# Mutations in an antibody Fv modelled against a Darcynin homolog

The site on the Darcynin homolog from Granulibacter bethesdensis posed a problem of mixed chemistry. Along a largely helical surface, acidic side chains lay beside arginines, histidines and a glutamine, with a loop and a hydrophobic strand nearby. An antibody Fv had to accommodate both signs of charge while pairing with polar groups and covering nonpolar ones.

Target sequence: MQRTYTVTIPSFEPALTVFMLVKTSPEWLGFPVERRFALLEEQFTPILRKHAAHVTLRFFDVEFYATRVTDLWMWDARDHHSYQLLVEDLRETAFWDRYFEIVEILPGVENAYARNYGRPAINA

Starting Fv: VH: QVQLVQSGAEVKKPGASVKVSCKAFGYVFLMHLIHWVRQAPGQGLEWVGWIISSGDDTNYAQKFQGRVTMTRDTSISTAYMELSRLRSDDTAVYYCARDNQIHRALDIWGQGTMVTVSS VL: DIQMTQSPSSVSASVGDRVTIACRASESIYKYLNWYQQRPGKAPQLLIYAASKLQSGVPSRFSGSGSGTDFTLTINSLQPEDFATYYCQQSDKKRRTFGGGTKLEIK

Structure prediction before any mutation:
């Protein structure tokens, strides 16, 4: 899906993308694989479904290229409020800074440089 | 430098309301909750509640339900706490504090605002 | 709401002493416990988060331990600036609660 960089705004705010750099904990790695997927379906996935109209997740495994973190959670949110509402639900689960240590949170605006100059997105 | 700067001391009569402000500097206001914590003279810390900085969602301690209202103005990175129907036992220093979004800890505190309720 | 009980309510100690302060939660909070220091007339300052992790700039003589319901703050080799009141706080639930505080006084 290609995003526009010229925004005609009747009523909405720019998209927010938040990158969470996370690292699996010994507790998480100690679970059998079937239990890990059960925990995801029981605790993590319902939060994703609840907020799906306003926030989406792309879950990247990065441990092959880095030792500081194991995964990247890439959240595309409609706005800051949508992101914060999801986070406040997620913080009530063991996935927040327990099964996965939250190493860093990096908020960003996709292609803000190109948008500021009224130019197309920087694509390959 | 990250800091929270609060409004000045207030003297109020019983039955009045007070509104304390907390202006944020040096960080992305929209990415953190703001908490309010009070401390009566000679007493411990008492959590009042928090507000989501990007909206109007709040969570209040039970004893303050119906008397406290927390708001914010994102355009000036400022949070507010209003306490109504003041009583003498509401005399306290009121602190605002930033929630560290990862660790759930209050990592930056305002200097405090003394609110005195006396007849 | 989760009740937080600190003990002792006060302690007298000398410079150089090792001091231990306890905090107990009414139900398991895993490691979601924070410690704050408040010097007289000042705002509280975060010392320890997630039960045992030192906040940036906090001297290594401070340490925290525990999980579940029982937590401890330890100050090794007490310094003059450490005479203050210490509070634990749970951050497991949206509604946060503080312990009653422990006043550390010079002997």
């Amino acid at each position: 899906m290609q995003r526009t960089y010229t925004v005609t705004i009747p009523s909405f705010e720019p998209a927010l993308t938040v990158f969470m750099l996370v690292k699996t904990s010994p507790e998480w790695l100690g679970f059998p694989v079937e239990r890990r997927f059960a925990l995801l379906e029981e605790q993590f996935t319902p939060i994703l479904r609840k907020h799906a109209a306003h926030v989406t997740l792309r879950f990247f495994d990065v441990e092959f290229y880095a030792t500081r973190v194991t995964d990247l959670w890439m959240w595309d949110a409609r706005d800051h409020h949508s992101y914060q509402l999801l986070v406040e639900d997620l913080r009530e689960t063991a996935f927040w800074d327990r099964y996965f240590e939250i190493v860093e949170i990096l908020p960003g605006v996709e292609n803000a440089y190109a948008r500021n100059y009224g130019r197309p997105a920087i694509n390959a | 430098q990250v800091q929270l700067v609060q409004s000045g001391a207030e003297v109020k009569k019983p039955g009045a309301s007070v509104k304390v402000s907390c202006k944020a500097f040096g960080y992305v206001f929209l990415m953190h909750l703001i908490h309010w914590v009070r401390q009566a003279p000679g007493q411990g810390l008492e959590w009042v509640g928090w507000i989501i900085s990007s909206g109007d969602d709040t969570n209040y301690a039970q004893k303050f339900q119906g008397r406290v209202t927390m708001t914010r103005d994102t355009s000036i990175s400022t949070a507010y706490m209003e306490l109504s129907r003041l009583r003498s036992d509401d005399t306290a220093v009121y602190y605002c504090a930033r929630d560290n979004q990862i660790h759930r800890a209050l990592d930056i505190w305002g200097q405090g605002t003394m609110v005195t309720v006396s007849s | 709401d989760i009740q937080m009980t600190q003990s002792p309510s006060s302690v007298s100690a000398s410079v150089g002493d090792r001091v231990t302060i306890a905090c107990r939660a009414s139900e398991s909070i895993y490691k979601y416990l924070n410690w704050y220091q408040q010097r007289p007339g000042k705002a509280p300052q975060l010392l320890i988060y997630a039960a045992s992790k030192l906040q940036s700039g906090v001297p290594s003589r401070f340490s925290g331990s525990g999980s579940g319901t029982d937590f401890t703050l330890t100050i090794n080799s007490l310094q003059p600036e450490d005479f203050a009141t210490y509070y634990c706080q749970q951050s497991d639930k949206k509604r946060r609660t503080f312990g009653g505080g422990t006043k550390l006084e010079i002997k």

All structures and outcomes reflected a prediction model's judgement, and none was measured in a laboratory. Binder residues carry the prefix H: (heavy chain) or L: (light chain), and target residues have none. Numbering is sequential along each chain and follows no antibody scheme. Each design was made from, and compared with, the best one so far, called the parent.

## Design 1: L:Asp92→Tyr

L:Asp92→Tyr, in CDR-L3, was predicted to be harmless but brought no advantage, so the parent was kept. Aspartate and tyrosine alike only grazed Glu92, although H:Ile102 gained packing against Asp97. The position seemed too peripheral for its charge or size to matter much.

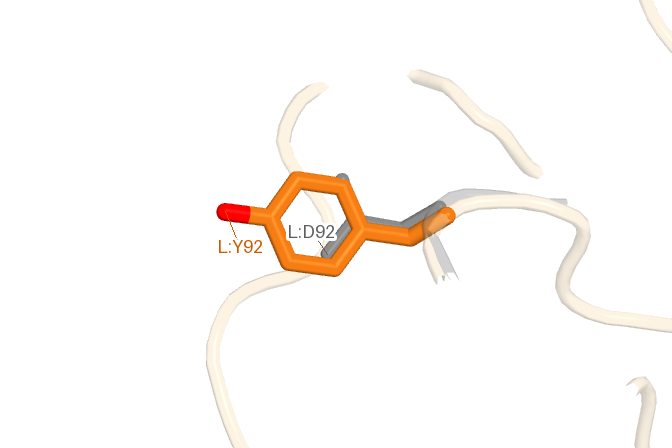
L:Asp92→Tyr, with the old side chain gray and the new one orange; target residues, blue in close-ups, were too distant to be drawn here. Throughout, dashed lines are the polar contacts of just the one model drawn; a bond that most other predictions lack is treated as absent in the text.

## Design 2: H:Leu33→Asn

With H:Leu33→Asn in CDR-H1, the modelled interaction got weaker, and the mutation was dropped. Leucine had rested against Glu88, whereas asparagine hydrogen-bonded to Gln84 and Glu88. Despite some new contacts nearby, H:Met31 lost its packing against His80 and Pro107, and H:Asp57 its bond to His81. The added polar contacts apparently did not repay the disturbance around them.

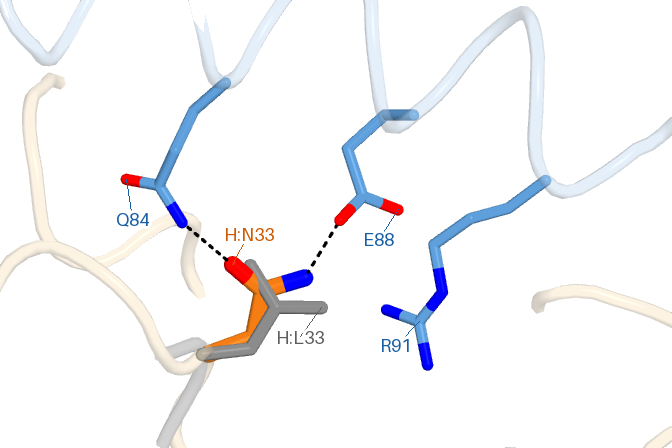
H:Leu33→Asn, shown with target Gln84, Glu88 and Arg91.

## Design 3: H:Arg104→Glu

H:Arg104→Glu, in CDR-H3, was predicted to be severely damaging and was discarded. The arginine had lain against Arg91, despite their like charges, and hydrogen-bonded to the backbones of Arg91 and Trp96. With glutamate, the model could not place the Fv reliably. An acid might seem a natural partner for Arg91, but a long, positive side chain probably suited the acidic surroundings better.

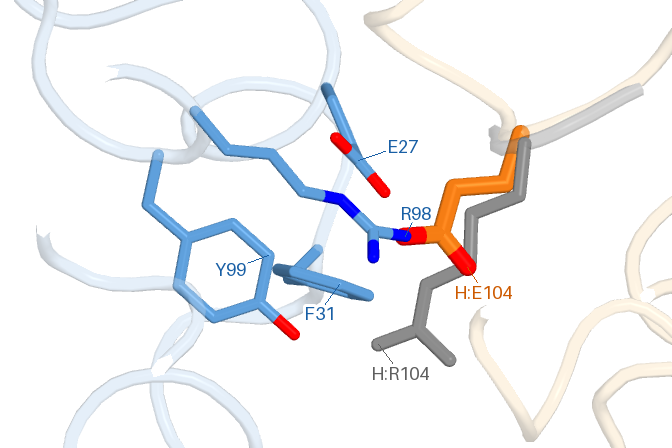
H:Arg104→Glu, with the parent overlaid on the new pose, beside target Glu27, Phe31, Arg98 and Tyr99.

## Design 4: L:Tyr30→Gly

The Fv carrying L:Tyr30→Gly in CDR-L1 was far less likely to bind, by the model, and the parent stayed. Tyrosine had packed against Arg98, and without it no dependable binding arrangement emerged. Glycine removes the flat surface on which an arginine can rest and also loosens the backbone, and either effect could have contributed.

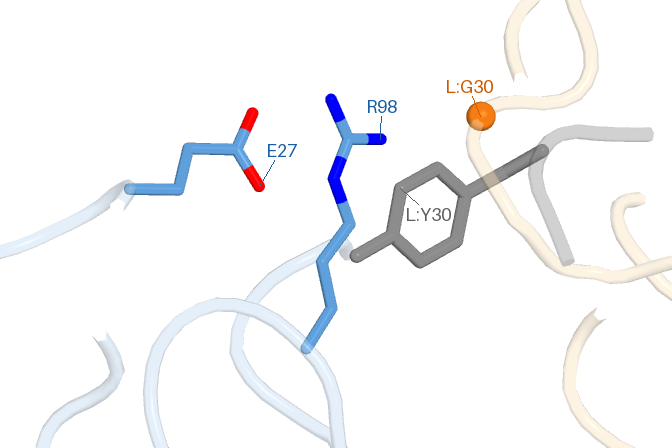
L:Tyr30→Gly, shown with target Glu27 and Arg98.

## Design 5: H:Leu33→Ala

H:Leu33→Ala underperformed the parent in silico and was set aside. Alanine gave up the packing against Glu88 and only brushed Gln84. In addition, H:Leu30 and H:Ser53 lost hydrogen bonds to Gln84, and H:Met31 came away from His80. This suggested that leucine helped to position its neighbours on the helix.

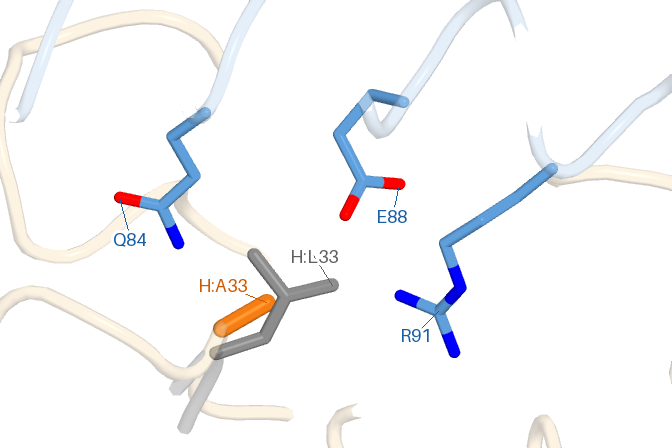
H:Leu33→Ala, beside target Gln84, Glu88 and Arg91.

## Design 6: H:Arg104→Val

H:Arg104→Val made the modelled interaction much weaker and was not kept. Where arginine had engaged Arg91 and Trp96, valine left the placement of the Fv uncertain. Because a neutral residue also fared badly, the glutamate result probably reflected the loss of arginine's reach or polar tip, beyond any effect of adding negative charge.

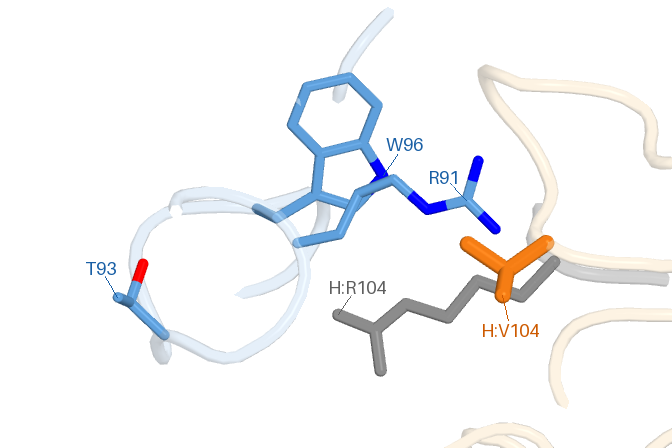
H:Arg104→Val, shown with target Arg91, Thr93 and Trp96.

## Design 7: L:Arg96→Glu

L:Arg96→Glu, in CDR-L3, was predicted to be tolerated, and the parent remained unchanged. The mutation removed a positive charge near Arg91, but glutamate found no consistent partner. Salt bridges appeared from H:Arg104 to Glu88 and from L:Lys31 to Asp97, while that from H:Asp99 to Arg91 disappeared, along with hydrogen bonds to Gln84 and Arg91. Gains and losses seemed to cancel.

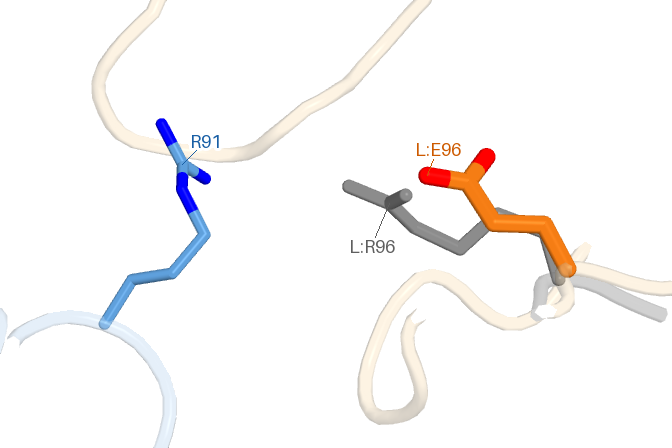
L:Arg96→Glu, beside target Arg91.

## Design 8: L:Lys94→Tyr

L:Lys94→Tyr, in CDR-L3, outperformed the parent in silico and was carried forward. Lysine had simply leaned on Glu92. Tyrosine packed against both Glu88 and Glu92 and hydrogen-bonded to Asp89, while its backbone bonded to Glu92. A broad ring with a polar tip appeared to engage more of this acidic patch, even without a positive charge.

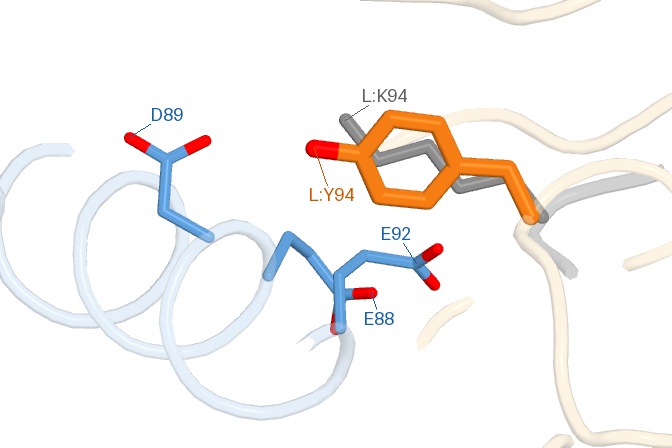
L:Lys94→Tyr, shown with target Glu88, Asp89 and Glu92.

## Design 9: L:Tyr32→Asn

After L:Tyr32→Asn in CDR-L1, the modelled interaction was about as strong as before, and the mutation was not adopted. Tyrosine's hydrogen bond to the Trp96 backbone was lost, and asparagine made no lasting contact. H:Arg104 also released Trp96 but formed salt bridges with Glu88 and Glu92, which may have compensated.

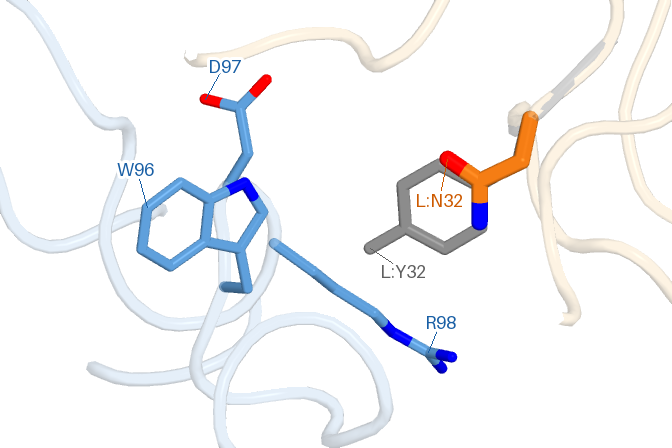
L:Tyr32→Asn, shown with target Trp96, Asp97 and Arg98.

## Design 10: H:Asp57→Tyr

H:Asp57→Tyr, in CDR-H2, was predicted to be very harmful and was rejected. Aspartate had hydrogen-bonded to His81 and packed against Leu85. The tyrosine variant yielded no trustworthy pose, so its contacts could not be read. Loss of the histidine's partner and crowding by the larger ring were both plausible causes.

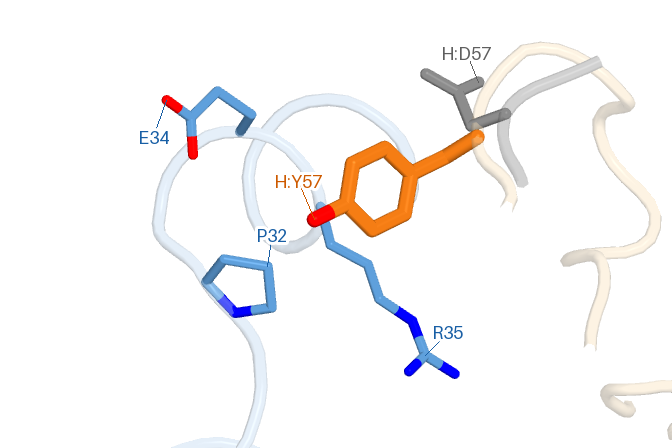
H:Asp57→Tyr, with the parent overlaid on the new pose, beside target Pro32, Glu34 and Arg35.

## Design 11: H:Ser54→Gln

H:Ser54→Gln, in CDR-H2, left the Fv far less likely to bind, by the model, so serine was retained. Serine had nestled against His80 and His81, with hydrogen bonds to Gln84 and the His81 backbone. Glutamine contacted only His81. H:Ser53 gained a bond to Gln84, but H:Leu30, H:Gln101 and H:Arg104 lost hydrogen bonds. In this parent, the longer side chain seemed to unsettle a compact polar network.

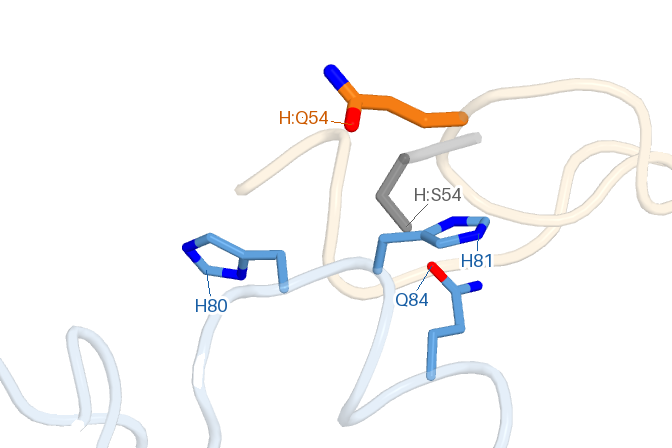
H:Ser54→Gln, beside target His80, His81 and Gln84.

## Design 12: L:Tyr30→Trp

L:Tyr30→Trp performed about as well as the parent in silico and did not replace it. Tryptophan lay against Arg98 as tyrosine had, while H:Arg104 lost both its bond to Trp96 and its close approach to the charge of Arg91. Taken with the glycine result, this suggested that either aromatic ring could supply the surface needed at Arg98.

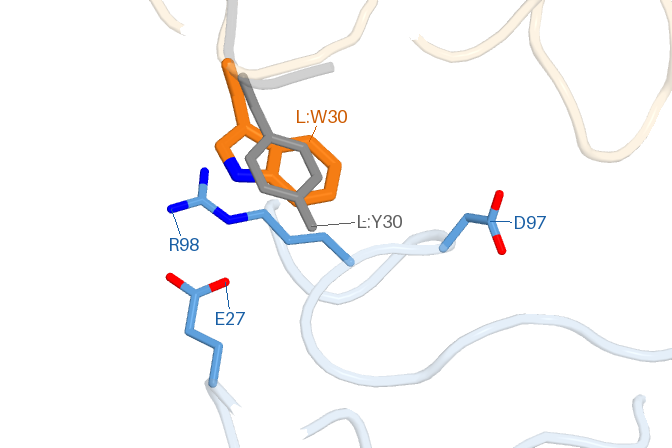
L:Tyr30→Trp, shown with target Glu27, Asp97 and Arg98.

## Design 13: L:Tyr32→Arg

L:Tyr32→Arg was predicted to be advantageous and joined L:Tyr94 in the new parent. Tyrosine had bonded to the backbone of Trp96, whereas arginine reached the backbones of both Thr93 and Trp96. Its guanidinium group can donate hydrogen bonds to neighbouring carbonyls at once. That fit to the loop apparently outweighed the bonds lost from H:Gln101 to Arg91 and from H:Arg104 to Trp96.

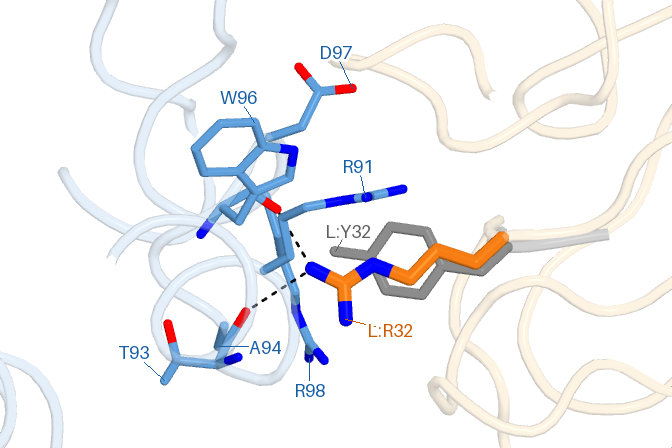
L:Tyr32→Arg, shown with target Arg91, Thr93, Ala94, Trp96, Asp97 and Arg98.

## Design 14: H:Leu33→Asn

H:Leu33→Asn, now made alongside L:Arg32 and L:Tyr94, underperformed in silico and was dropped. Asparagine again traded packing against Glu88 for hydrogen bonds to Gln84 and Glu88. Although other contacts formed, H:Leu30 and H:Met31 both stopped packing against His80, and H:Leu30 lost its bond to Gln84. The recurring cost seemed to be a less settled CDR-H1.

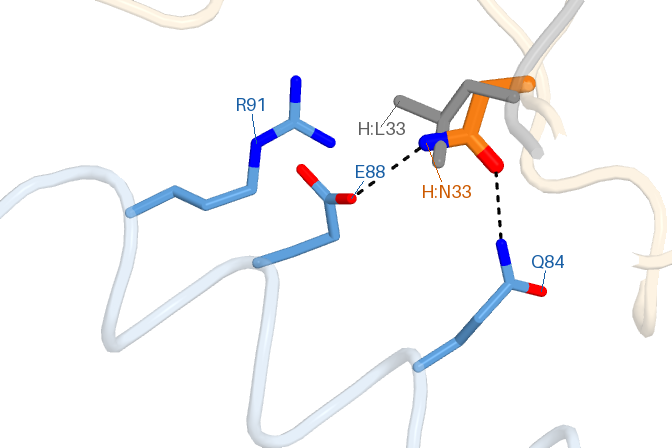
H:Leu33→Asn, beside target Gln84, Glu88 and Arg91.

## Design 15: H:Trp50→Lys

With H:Trp50→Lys in CDR-H2, the modelled interaction got weaker, and the parent was kept. Tryptophan had made only glancing contact with Glu88, whereas lysine formed a salt bridge to it. Amid other rearrangements, H:Leu30 and H:Ile52 lost contacts with Gln84, and H:Met31 with His80. The large ring may have supported the surrounding loops in a way that an ion pair could not replace.

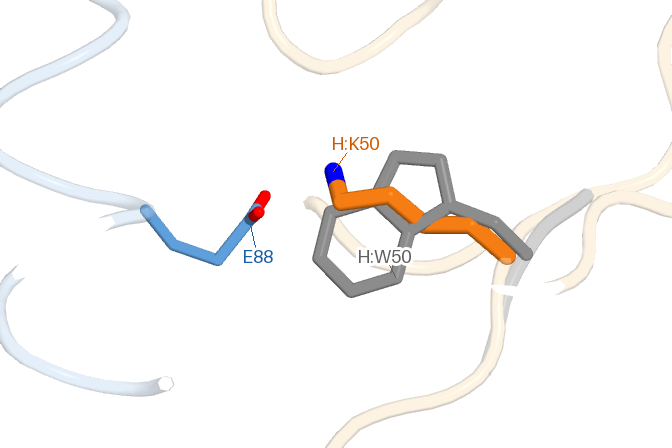
H:Trp50→Lys, shown with target Glu88.

## Design 16: H:Leu33→Lys

H:Leu33→Lys was predicted to be harmful and was not carried forward. Lysine preserved the packing against Glu88 and added a salt bridge, but it also brought positive charge close to Arg91. CDR-H3 gained contacts, while hydrogen bonds from H:Leu30 and H:Ser53 to Gln84, and from L:Tyr94 to Glu92, were lost. As with asparagine and alanine, replacing leucine seemed to disturb its neighbours.

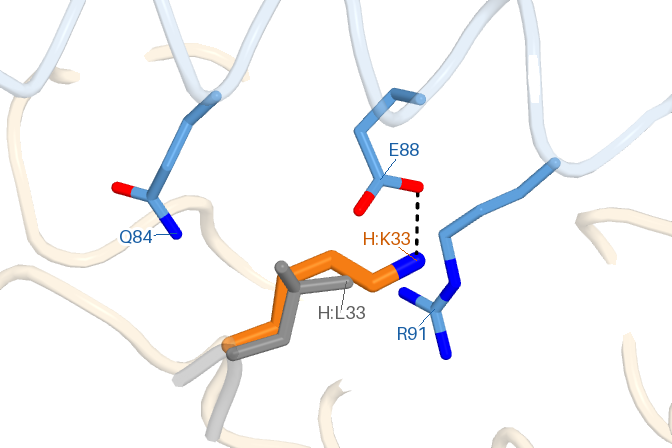
H:Leu33→Lys, beside target Gln84, Glu88 and Arg91.

## Design 17: L:Tyr94→Arg

L:Tyr94→Arg made the Fv more likely to bind, by the model, and this design became the parent. In the preceding parent, tyrosine had contacted only Glu92, through packing and a backbone hydrogen bond. Arginine kept both, formed salt bridges with Asp89 and Glu92, and lay against Glu88 while bonding to its backbone. Since the original lysine was also positive, the gain probably depended on guanidinium's reach and geometry as well as its charge.

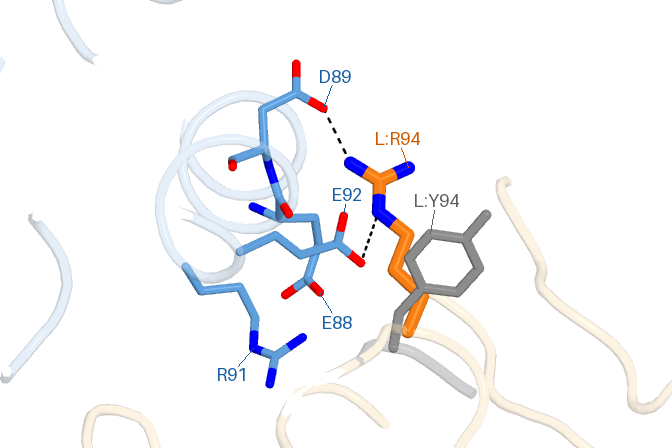
L:Tyr94→Arg, shown with target Glu88, Asp89, Arg91 and Glu92.

## Design 18: H:Ser54→Gln

H:Ser54→Gln, now made alongside L:Arg32 and L:Arg94, was predicted to be tolerated but offered no gain and was not adopted. Glutamine lost serine's bonds to Gln84 and His81, yet packed against both histidines and bonded to the His80 backbone. H:Ile52 and H:Asp57 gained packing against His81, and H:Trp50 replaced H:Leu33 against Glu88. The contrast with design 11 suggested that the light-chain arginines made the interface more forgiving.

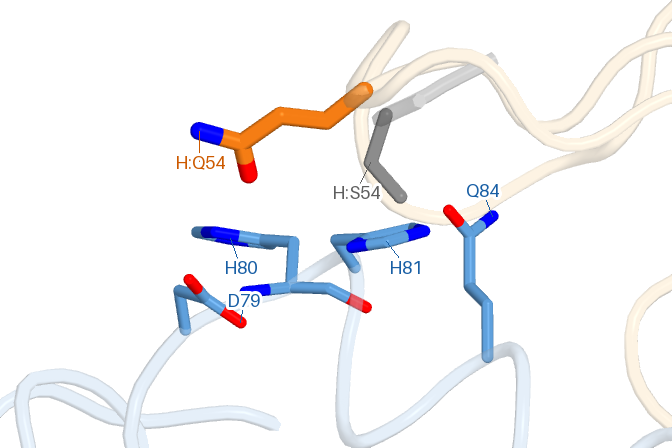
H:Ser54→Gln, shown with target Asp79, His80, His81 and Gln84.

## The resulting Fv: L:Tyr32→Arg + L:Lys94→Arg

Design 17 was the best overall and far outperformed the starting Fv in silico, with a confidently predicted interface. It carried L:Tyr32→Arg + L:Lys94→Arg, the latter reached by way of tyrosine. The heavy-chain sequence was unchanged.

Final Fv: VH: QVQLVQSGAEVKKPGASVKVSCKAFGYVFLMHLIHWVRQAPGQGLEWVGWIISSGDDTNYAQKFQGRVTMTRDTSISTAYMELSRLRSDDTAVYYCARDNQIHRALDIWGQGTMVTVSS VL: DIQMTQSPSSVSASVGDRVTIACRASESIYKRLNWYQQRPGKAPQLLIYAASKLQSGVPSRFSGSGSGTDFTLTINSLQPEDFATYYCQQSDKRRRTFGGGTKLEIK

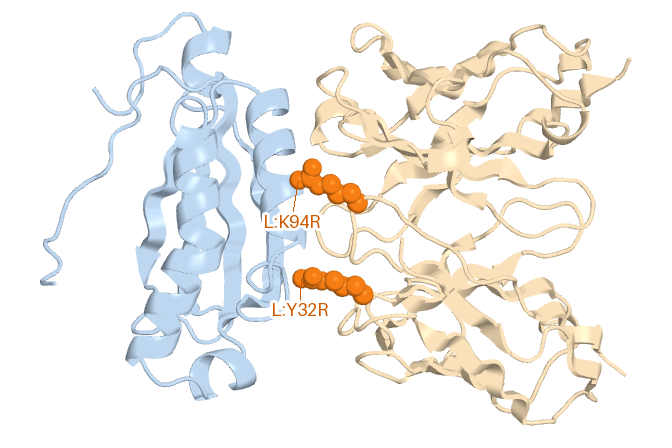
The whole final complex, with the target pale blue, the binder pale orange and the side chains that differ from the start as orange spheres.

## What this target wanted from a binder

On the light chain, the predictions favored arginine at L:94, facing Glu88, Asp89 and Glu92, and at L:32, donating hydrogen bonds to the backbones of Thr93 and Trp96. They also favored an aromatic ring at L:30 against Arg98, where tyrosine and tryptophan both served. The mutations tried at L:92 and L:96 made little difference.

On the heavy chain, they favored keeping H:Arg104, which finally packed against Arg91 and formed a salt bridge with Glu88. Near His80, His81 and Gln84, they favored the short polar residues H:Ser54 and H:Asp57, with nonpolar bulk close by at H:Leu33 and H:Trp50. H:Leu30, H:Met31, H:Ile52 and H:Ile102 supplied further packing but were never varied.

The predictions argued against replacing H:Arg104 with an acidic or small hydrophobic residue, stripping the ring from L:30, or placing one at H:57. Glutamine at H:54 was tolerated only in the parent with both new arginines. New hydrogen bonds or salt bridges to Glu88 from H:33 or H:50 were also disfavored, apparently because they came at the expense of established contacts around His80 and Gln84.